Editing a nanobody against a Rhizophagus MIR domain-containing protein

The starting design is a 124-residue nanobody that lays its CDR3 loop and neighbouring framework across helices and loops of a MIR domain-containing protein from Rhizophagus. Every structure and binding outcome here is computed, and none is measured.

Target: MNITRYYATVHPEEWVNQVQTICLFNNIKQQEKDILKICKLNIDLQISIPNEINTLKELVKALKTHSTFEIYKSGCKYILDQMIFQGDDATKFLADFRSLCFKAEITNPQEIKNRLLEIYSSNEFFKREFPKKISSVTPIDEIYVLCSKVISESSRVVIDDT

Starting nanobody: EVQLVESGGGVVQPGRSLRLSCAASGFTISDYDMHWVRQAPGKGLEWIGNIGYDGSTKYNPSLKSLVTISRDDSTNTLYLQMNSLRAEDTAIYYCARVPDYPRLTSVDDIMFYWGKGTLVTVSS

Predicted complex (target, then binder):
């Protein structure tokens, strides 16, 4: 059974889910105590967690409290900072962007908007229209829908000029 | 097995220079964007800069005049040169392998690798 050692290389919830999946594929009992024991044995020794962790939910919380999780989130934010839309697959780009925000635990709608304002600086239509339309929008789902819509509108302008 | 090991930290007087090393194993350092970050006591992470797989460098504007990042592909080693050290430069310094988004095929498969850090204390 080959379980990746946890050292803030992935999100703690994703890592625990990977351990659970490996145990399932190897026909190991799915009792929470057994999974928790396997997880604890595969956390890097430099990551200190409280001895009195009795559930997977408590384990994930402890891993998120450790300073190595701050390093992980910073790495996700760095990738977000270098994401520039090149005009091709908006659906994939925005799905990747949204996934990285989730991994970095970026939940503030204003922060998400500020980052999205910078993704398509090469397109004059987007630069002009997106800031106007996004300023009053707060629900995160609506922010991404609007971003996708403005990108789609920018493509129609290019197509109509053939 | 991907591994990053920082060294060269220690106690150093203000105004002096220090060079940190990051020995990489399990991968070829020139195939990736490599970064230096630091964390001062009781503070958040601060990005210092990077060297891209293409050899280009970028730096935190507040540190640009004080730091230089380089690598030696023959020894698979990343370097951070720091000059004119100040008390506020006291921190744990980490090197990191971070995926380059334009070459990344899936964000769901992202794996970040961090060294264990080396402590630099600037004290008179």

Numbering runs sequentially along each chain rather than by an antibody scheme, and all edits are to the binder. Binder F112 nestles against target Y72, G75, C76 and I79, while its backbone hydrogen-bonds to that of target T9. Binder Y101 lies against target I79, M83, F93 and D96 and hydrogen-bonds to D96. Binder H35, W47, N50 and V98 gather around target Y78. This design is the initial running best.

The first mutant pairs I110L with F112H in CDR3, which makes predicted binding weaker. I110 originally just grazes the target, whereas F112 sits in a largely nonpolar patch that may suit polar histidine poorly. The mutant has no reliable pose, so that explanation is an inference.

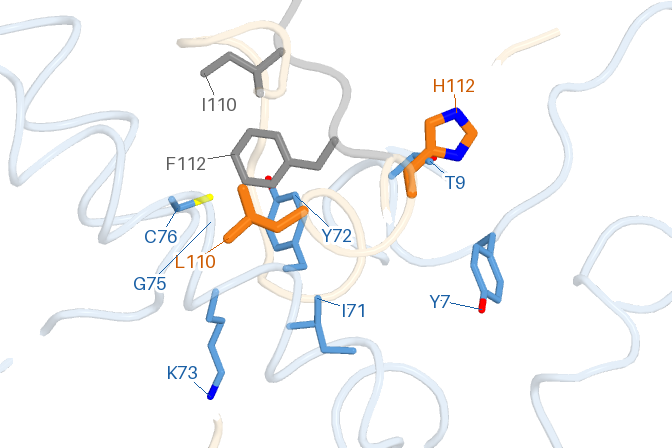
I110L and F112H are overlaid on the earlier pose near target T9, Y72 and C76, with old side chains gray, new ones orange and target residues blue. These views use one predicted model apiece and draw its polar contacts as dashes; the text goes by what most predictions agree on, which may be fewer bonds.

With H35Y in CDR1 and Y101H in CDR3, the binder is predicted to grip the target worse. One edit enlarges a side chain beside target Y78, and the other shortens the one reaching target D96. Either could disturb the fit, but the new contacts cannot be established.

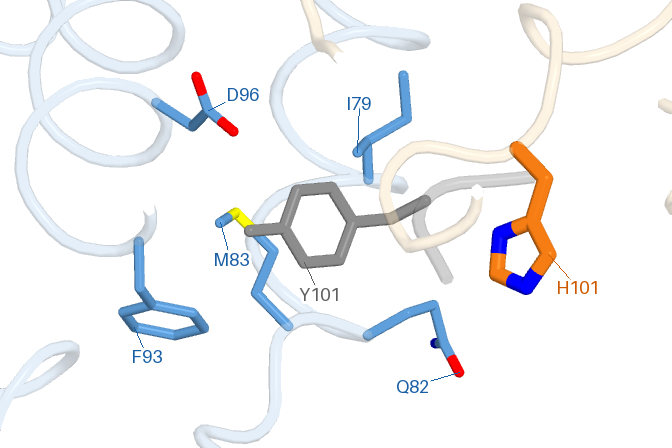
Y101H is shown with target I79, M83, F93 and D96.

As a variant of the running best, N50Q in CDR2 is a weaker predicted binder. Asparagine hydrogen-bonds to target Y78. Glutamine carries the same amide one carbon farther out, which may spoil that geometry, although the mutant's placement is too uncertain to tell.

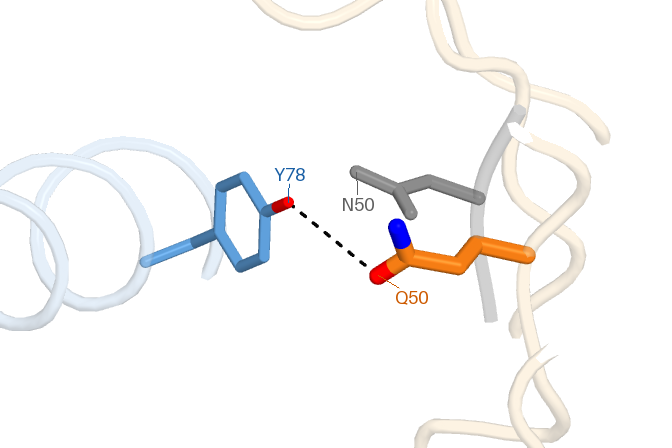
N50Q is shown beside target Y78.

Next come F112I and Y113N in CDR3, and predicted affinity worsens. Together they remove the aromatic rings that rest on the patch around target G75 and on target T9. No dependable pose emerges, but lost packing at either site is a plausible cause.

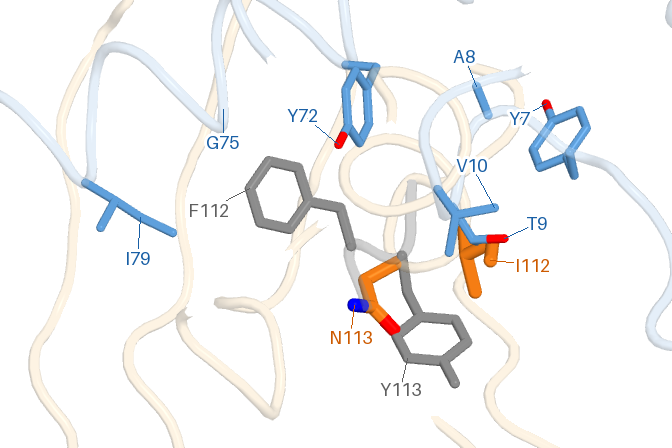
F112I and Y113N are overlaid on the earlier pose near target T9, Y72 and I79.

For the Y101F mutant, predicted affinity falls relative to the running best. Phenylalanine keeps the ring and lacks only the hydroxyl. Its contacts are unresolved, but so small an edit suggests that tyrosine's hydrogen bond to target D96 matters.

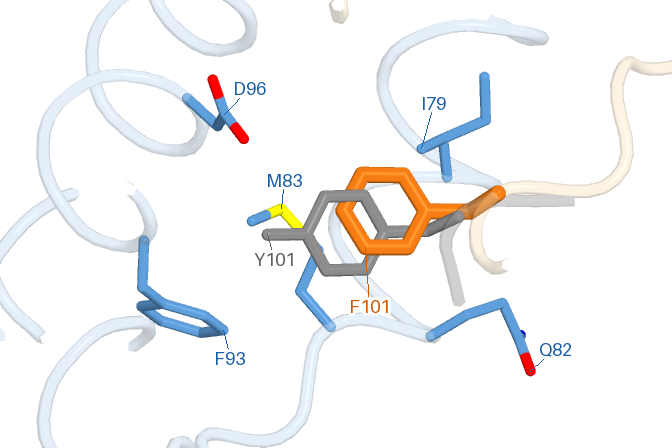
Y101F is shown with target M83, F93 and D96.

V98I in CDR3 is a large predicted improvement on this target. Isoleucine touches target Y78 and I79, just as valine does, so new partners do not explain the gain. Its extra carbon may fill the nonpolar space there more snugly. This mutant becomes the running best.

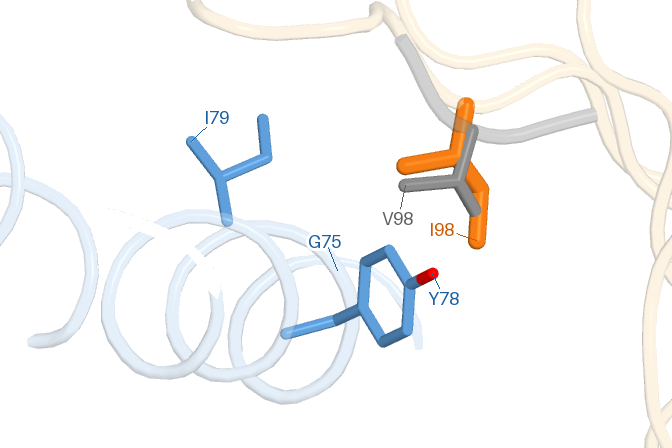
V98I is shown with target G75, Y78 and I79.

Combining Y101R with Y113N makes predicted binding much weaker. Arginine could in principle pair with target D96, but it gives up the ring lying against target M83 and F93, while asparagine removes the ring on target T9. The mutant cannot be placed reliably, and the two effects cannot be separated.

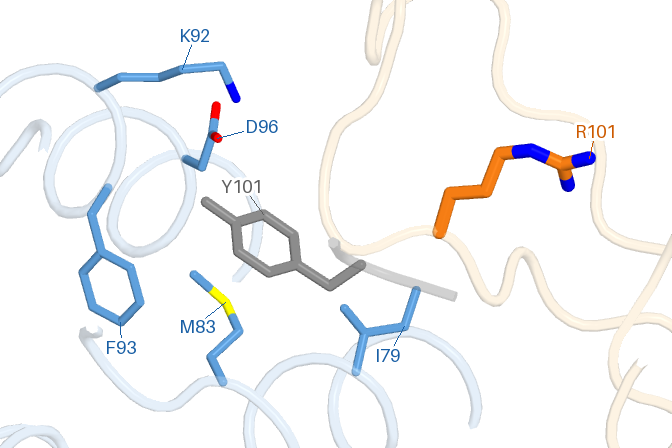
Y101R is overlaid on the earlier pose near target M83, F93 and D96.

With Y32H in CDR1 and M111R in CDR3, the binder is expected to grip better. Position 32 has no consistent target contact before or after, and arginine leans on target V10 as methionine does, presumably through its hydrocarbon stem. Binder I110 also settles against target L100, which may reflect a better-seated loop. Neither edit can be credited alone, and both enter the running best.

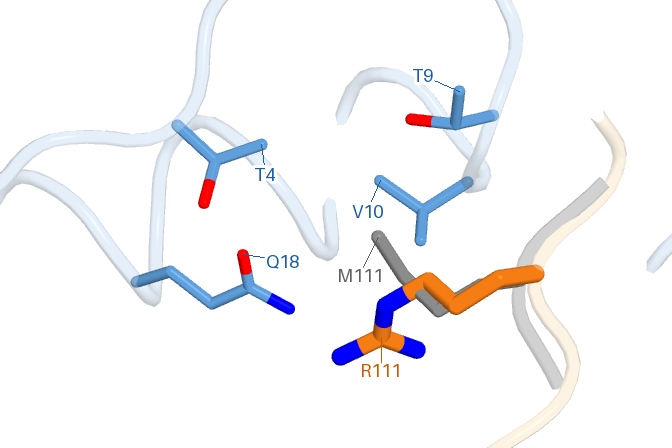
M111R is shown with target T9, V10 and Q18.

As a variant of the running best, I110L is predicted to be about equally effective. Isoleucine touches target I79 and L100, while leucine keeps only I79. Binder W114 picks up target A8, perhaps compensating. The edit is not kept, but its neutrality hints that F112H is the costly half of the first mutant.

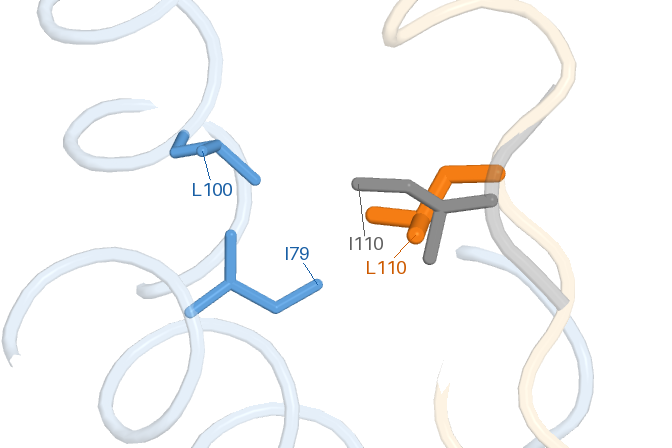
I110L is shown with target I79 and L100.

The next edit is P102E in CDR3, and predicted affinity improves. Proline makes no lasting contact, and glutamate only brushes target I84, so the contacts do not explain the result. Replacing proline might let the backbone relax beside binder Y101. P102E joins the running best.

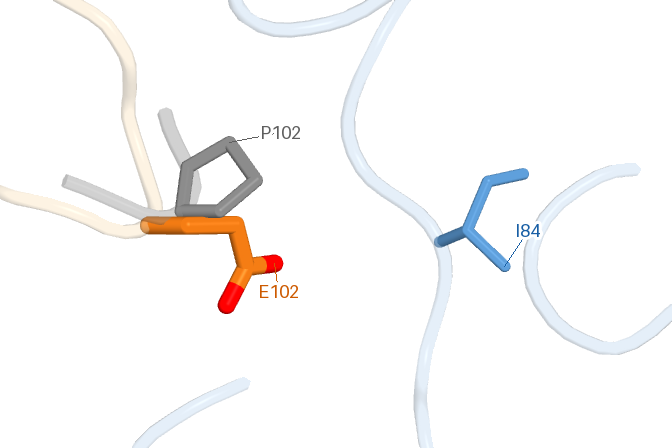
P102E is shown near target I84.

For the mutant with R111M and F112H, predicted affinity falls sharply. The restored methionine still touches target V10. Histidine keeps the backbone bond to target T9 and the packing against Y72, G75 and C76, and even adds a hydrogen bond to the Y72 backbone. However, it loses target I79, and binder I98 shifts from target Y78 to G75. A new polar bond may be poor payment for disturbed nonpolar packing, though losing arginine could also contribute.

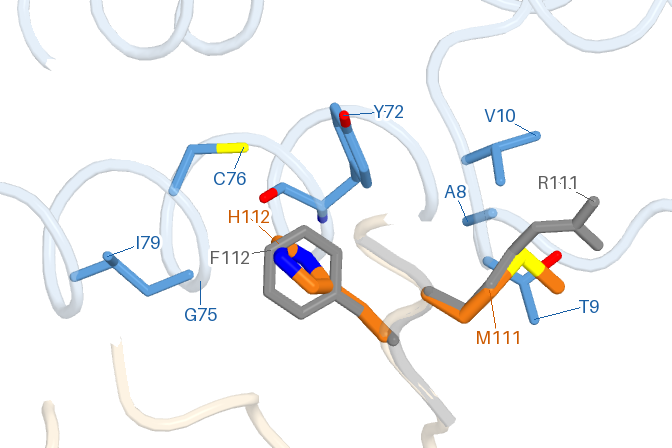
R111M and F112H are shown with target T9, V10, Y72 and I79.

D108Y in CDR3 is a predicted wash. Aspartate hydrogen-bonds to target S99 in the starting design but only skims S99 and K103 in the running best, and tyrosine finds no steady partner. There seems to be little to lose here, and the binder keeps D108.

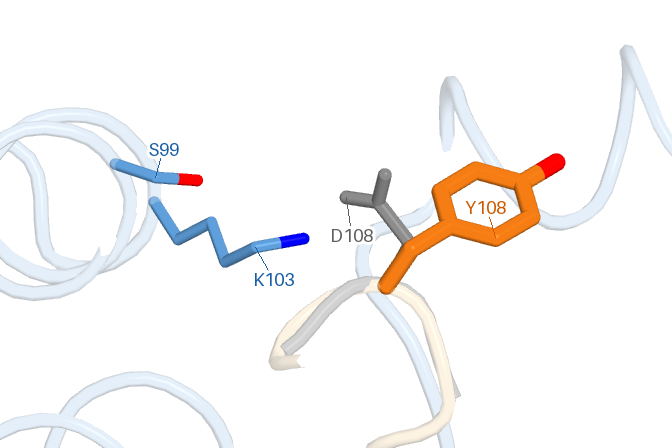
D108Y is shown with target S99 and K103.

Together, I110W and F112Y make predicted binding much weaker. Both add bulk, at side chains that already meet target I79. Crowding is plausible, as is the cost of burying a hydroxyl, but there is no trustworthy pose to distinguish them.

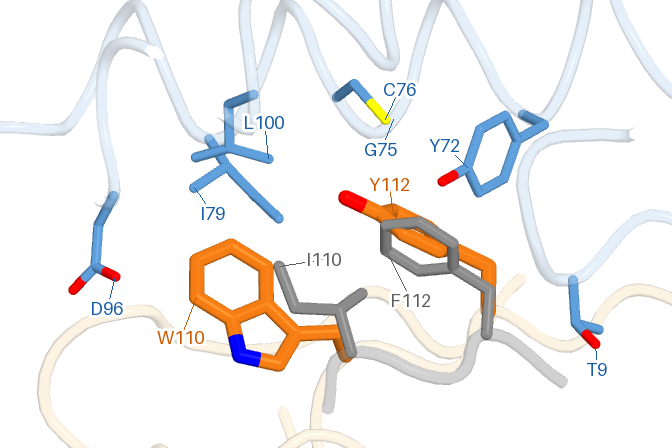
I110W and F112Y are shown with target Y72, C76, I79 and L100.

With I110L and F112N, the modelled grip is far worse. The new contacts are uncertain, but I110L alone makes little difference in an earlier mutant, so suspicion falls on F112N. Small, polar asparagine is unlikely to cover the target surface from Y72 to I79 as phenylalanine does.

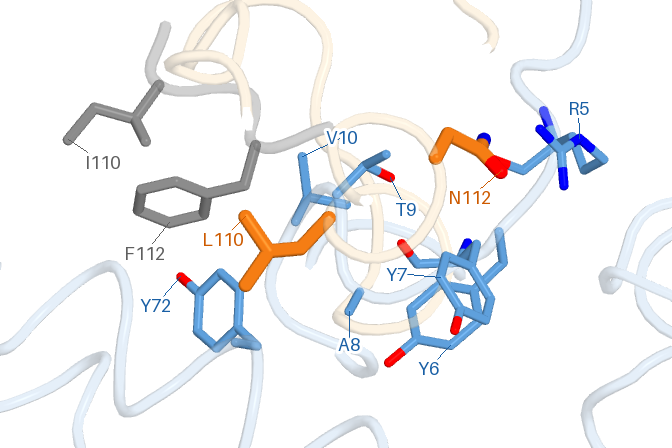
I110L and F112N are overlaid on the earlier pose near target Y7, T9 and Y72.

As a variant of the running best, I110M is expected to bind about equally well. Flexible methionine retains target I79 and L100 and reaches K103, while binder D108 regains its hydrogen bond to target S99. Added contacts do not always bring a predicted gain, and the edit is not carried forward.

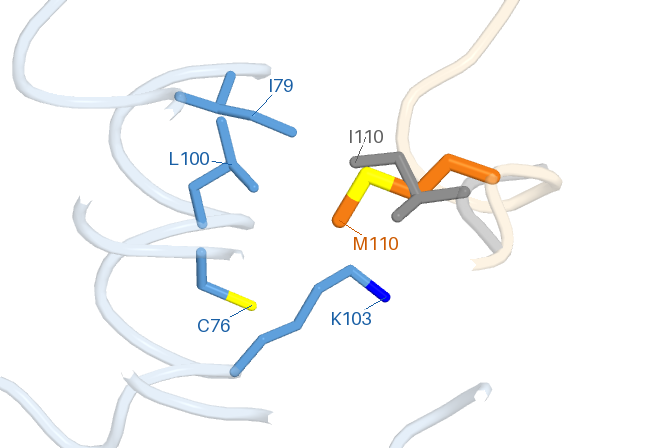
I110M is shown with target I79, L100 and K103.

The edit R111Y follows, and predicted affinity worsens greatly. Tyrosine preserves the contact with target V10, adds T9 and hydrogen-bonds to Q18, so the contacts do not account for the loss. The position may favor a flexible or positively charged side chain over a rigid ring.

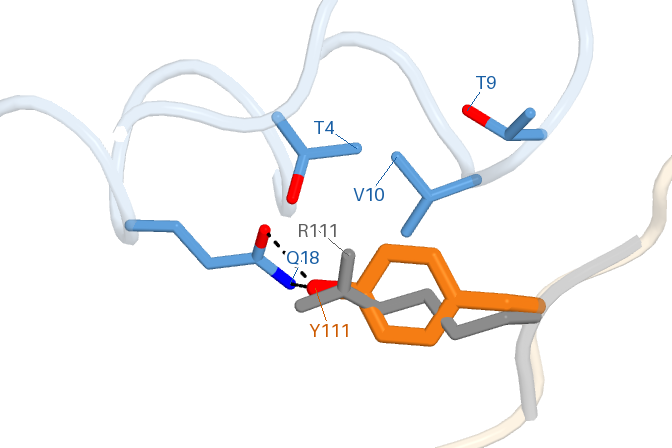
R111Y is shown with target T9, V10 and Q18.

The overall best design carries Y32H, V98I, P102E and M111R. It is predicted to bind far better than the start, and its interface is modelled with confidence.

Final nanobody: EVQLVESGGGVVQPGRSLRLSCAASGFTISDHDMHWVRQAPGKGLEWIGNIGYDGSTKYNPSLKSLVTISRDDSTNTLYLQMNSLRAEDTAIYYCARIPDYERLTSVDDIRFYWGKGTLVTVSS

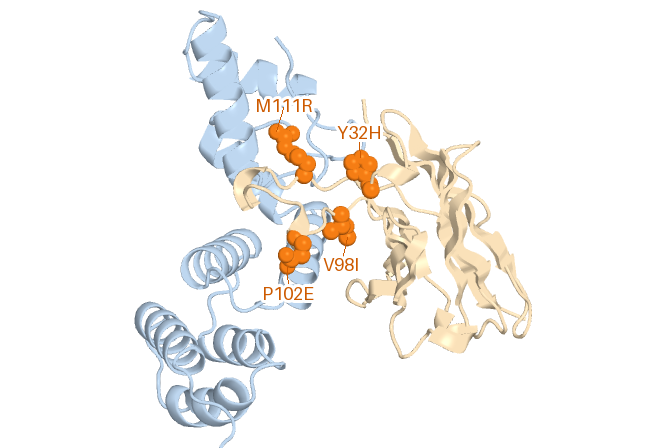
The final complex shows the target in pale blue and the binder in pale orange, with the Y32H, V98I, P102E and M111R side chains as orange spheres.

The predictions favor a binder that fits closely against the target's helical surface around G75, Y78 and I79. On the binder, that means isoleucine at 98, phenylalanine at 112 with its backbone paired to target T9, and tyrosine at 101, offering a ring to target M83 and F93 and a hydroxyl to D96. Binder H35 and W47 flank target Y78, L45 and W114 cover target I71, and E1 and K116 form salt bridges with target R5 and D44, respectively.

Around this core, the predictions favor glutamate over proline at binder position 102, and arginine at 111, whose gain comes jointly with histidine at 32. Position 110 accepts isoleucine, leucine or methionine, and 108 accepts aspartate or tyrosine. They argue against glutamine at 50, tyrosine at 111 and replacing Y101 or F112, since every mutant that alters either of those two residues has weaker predicted binding.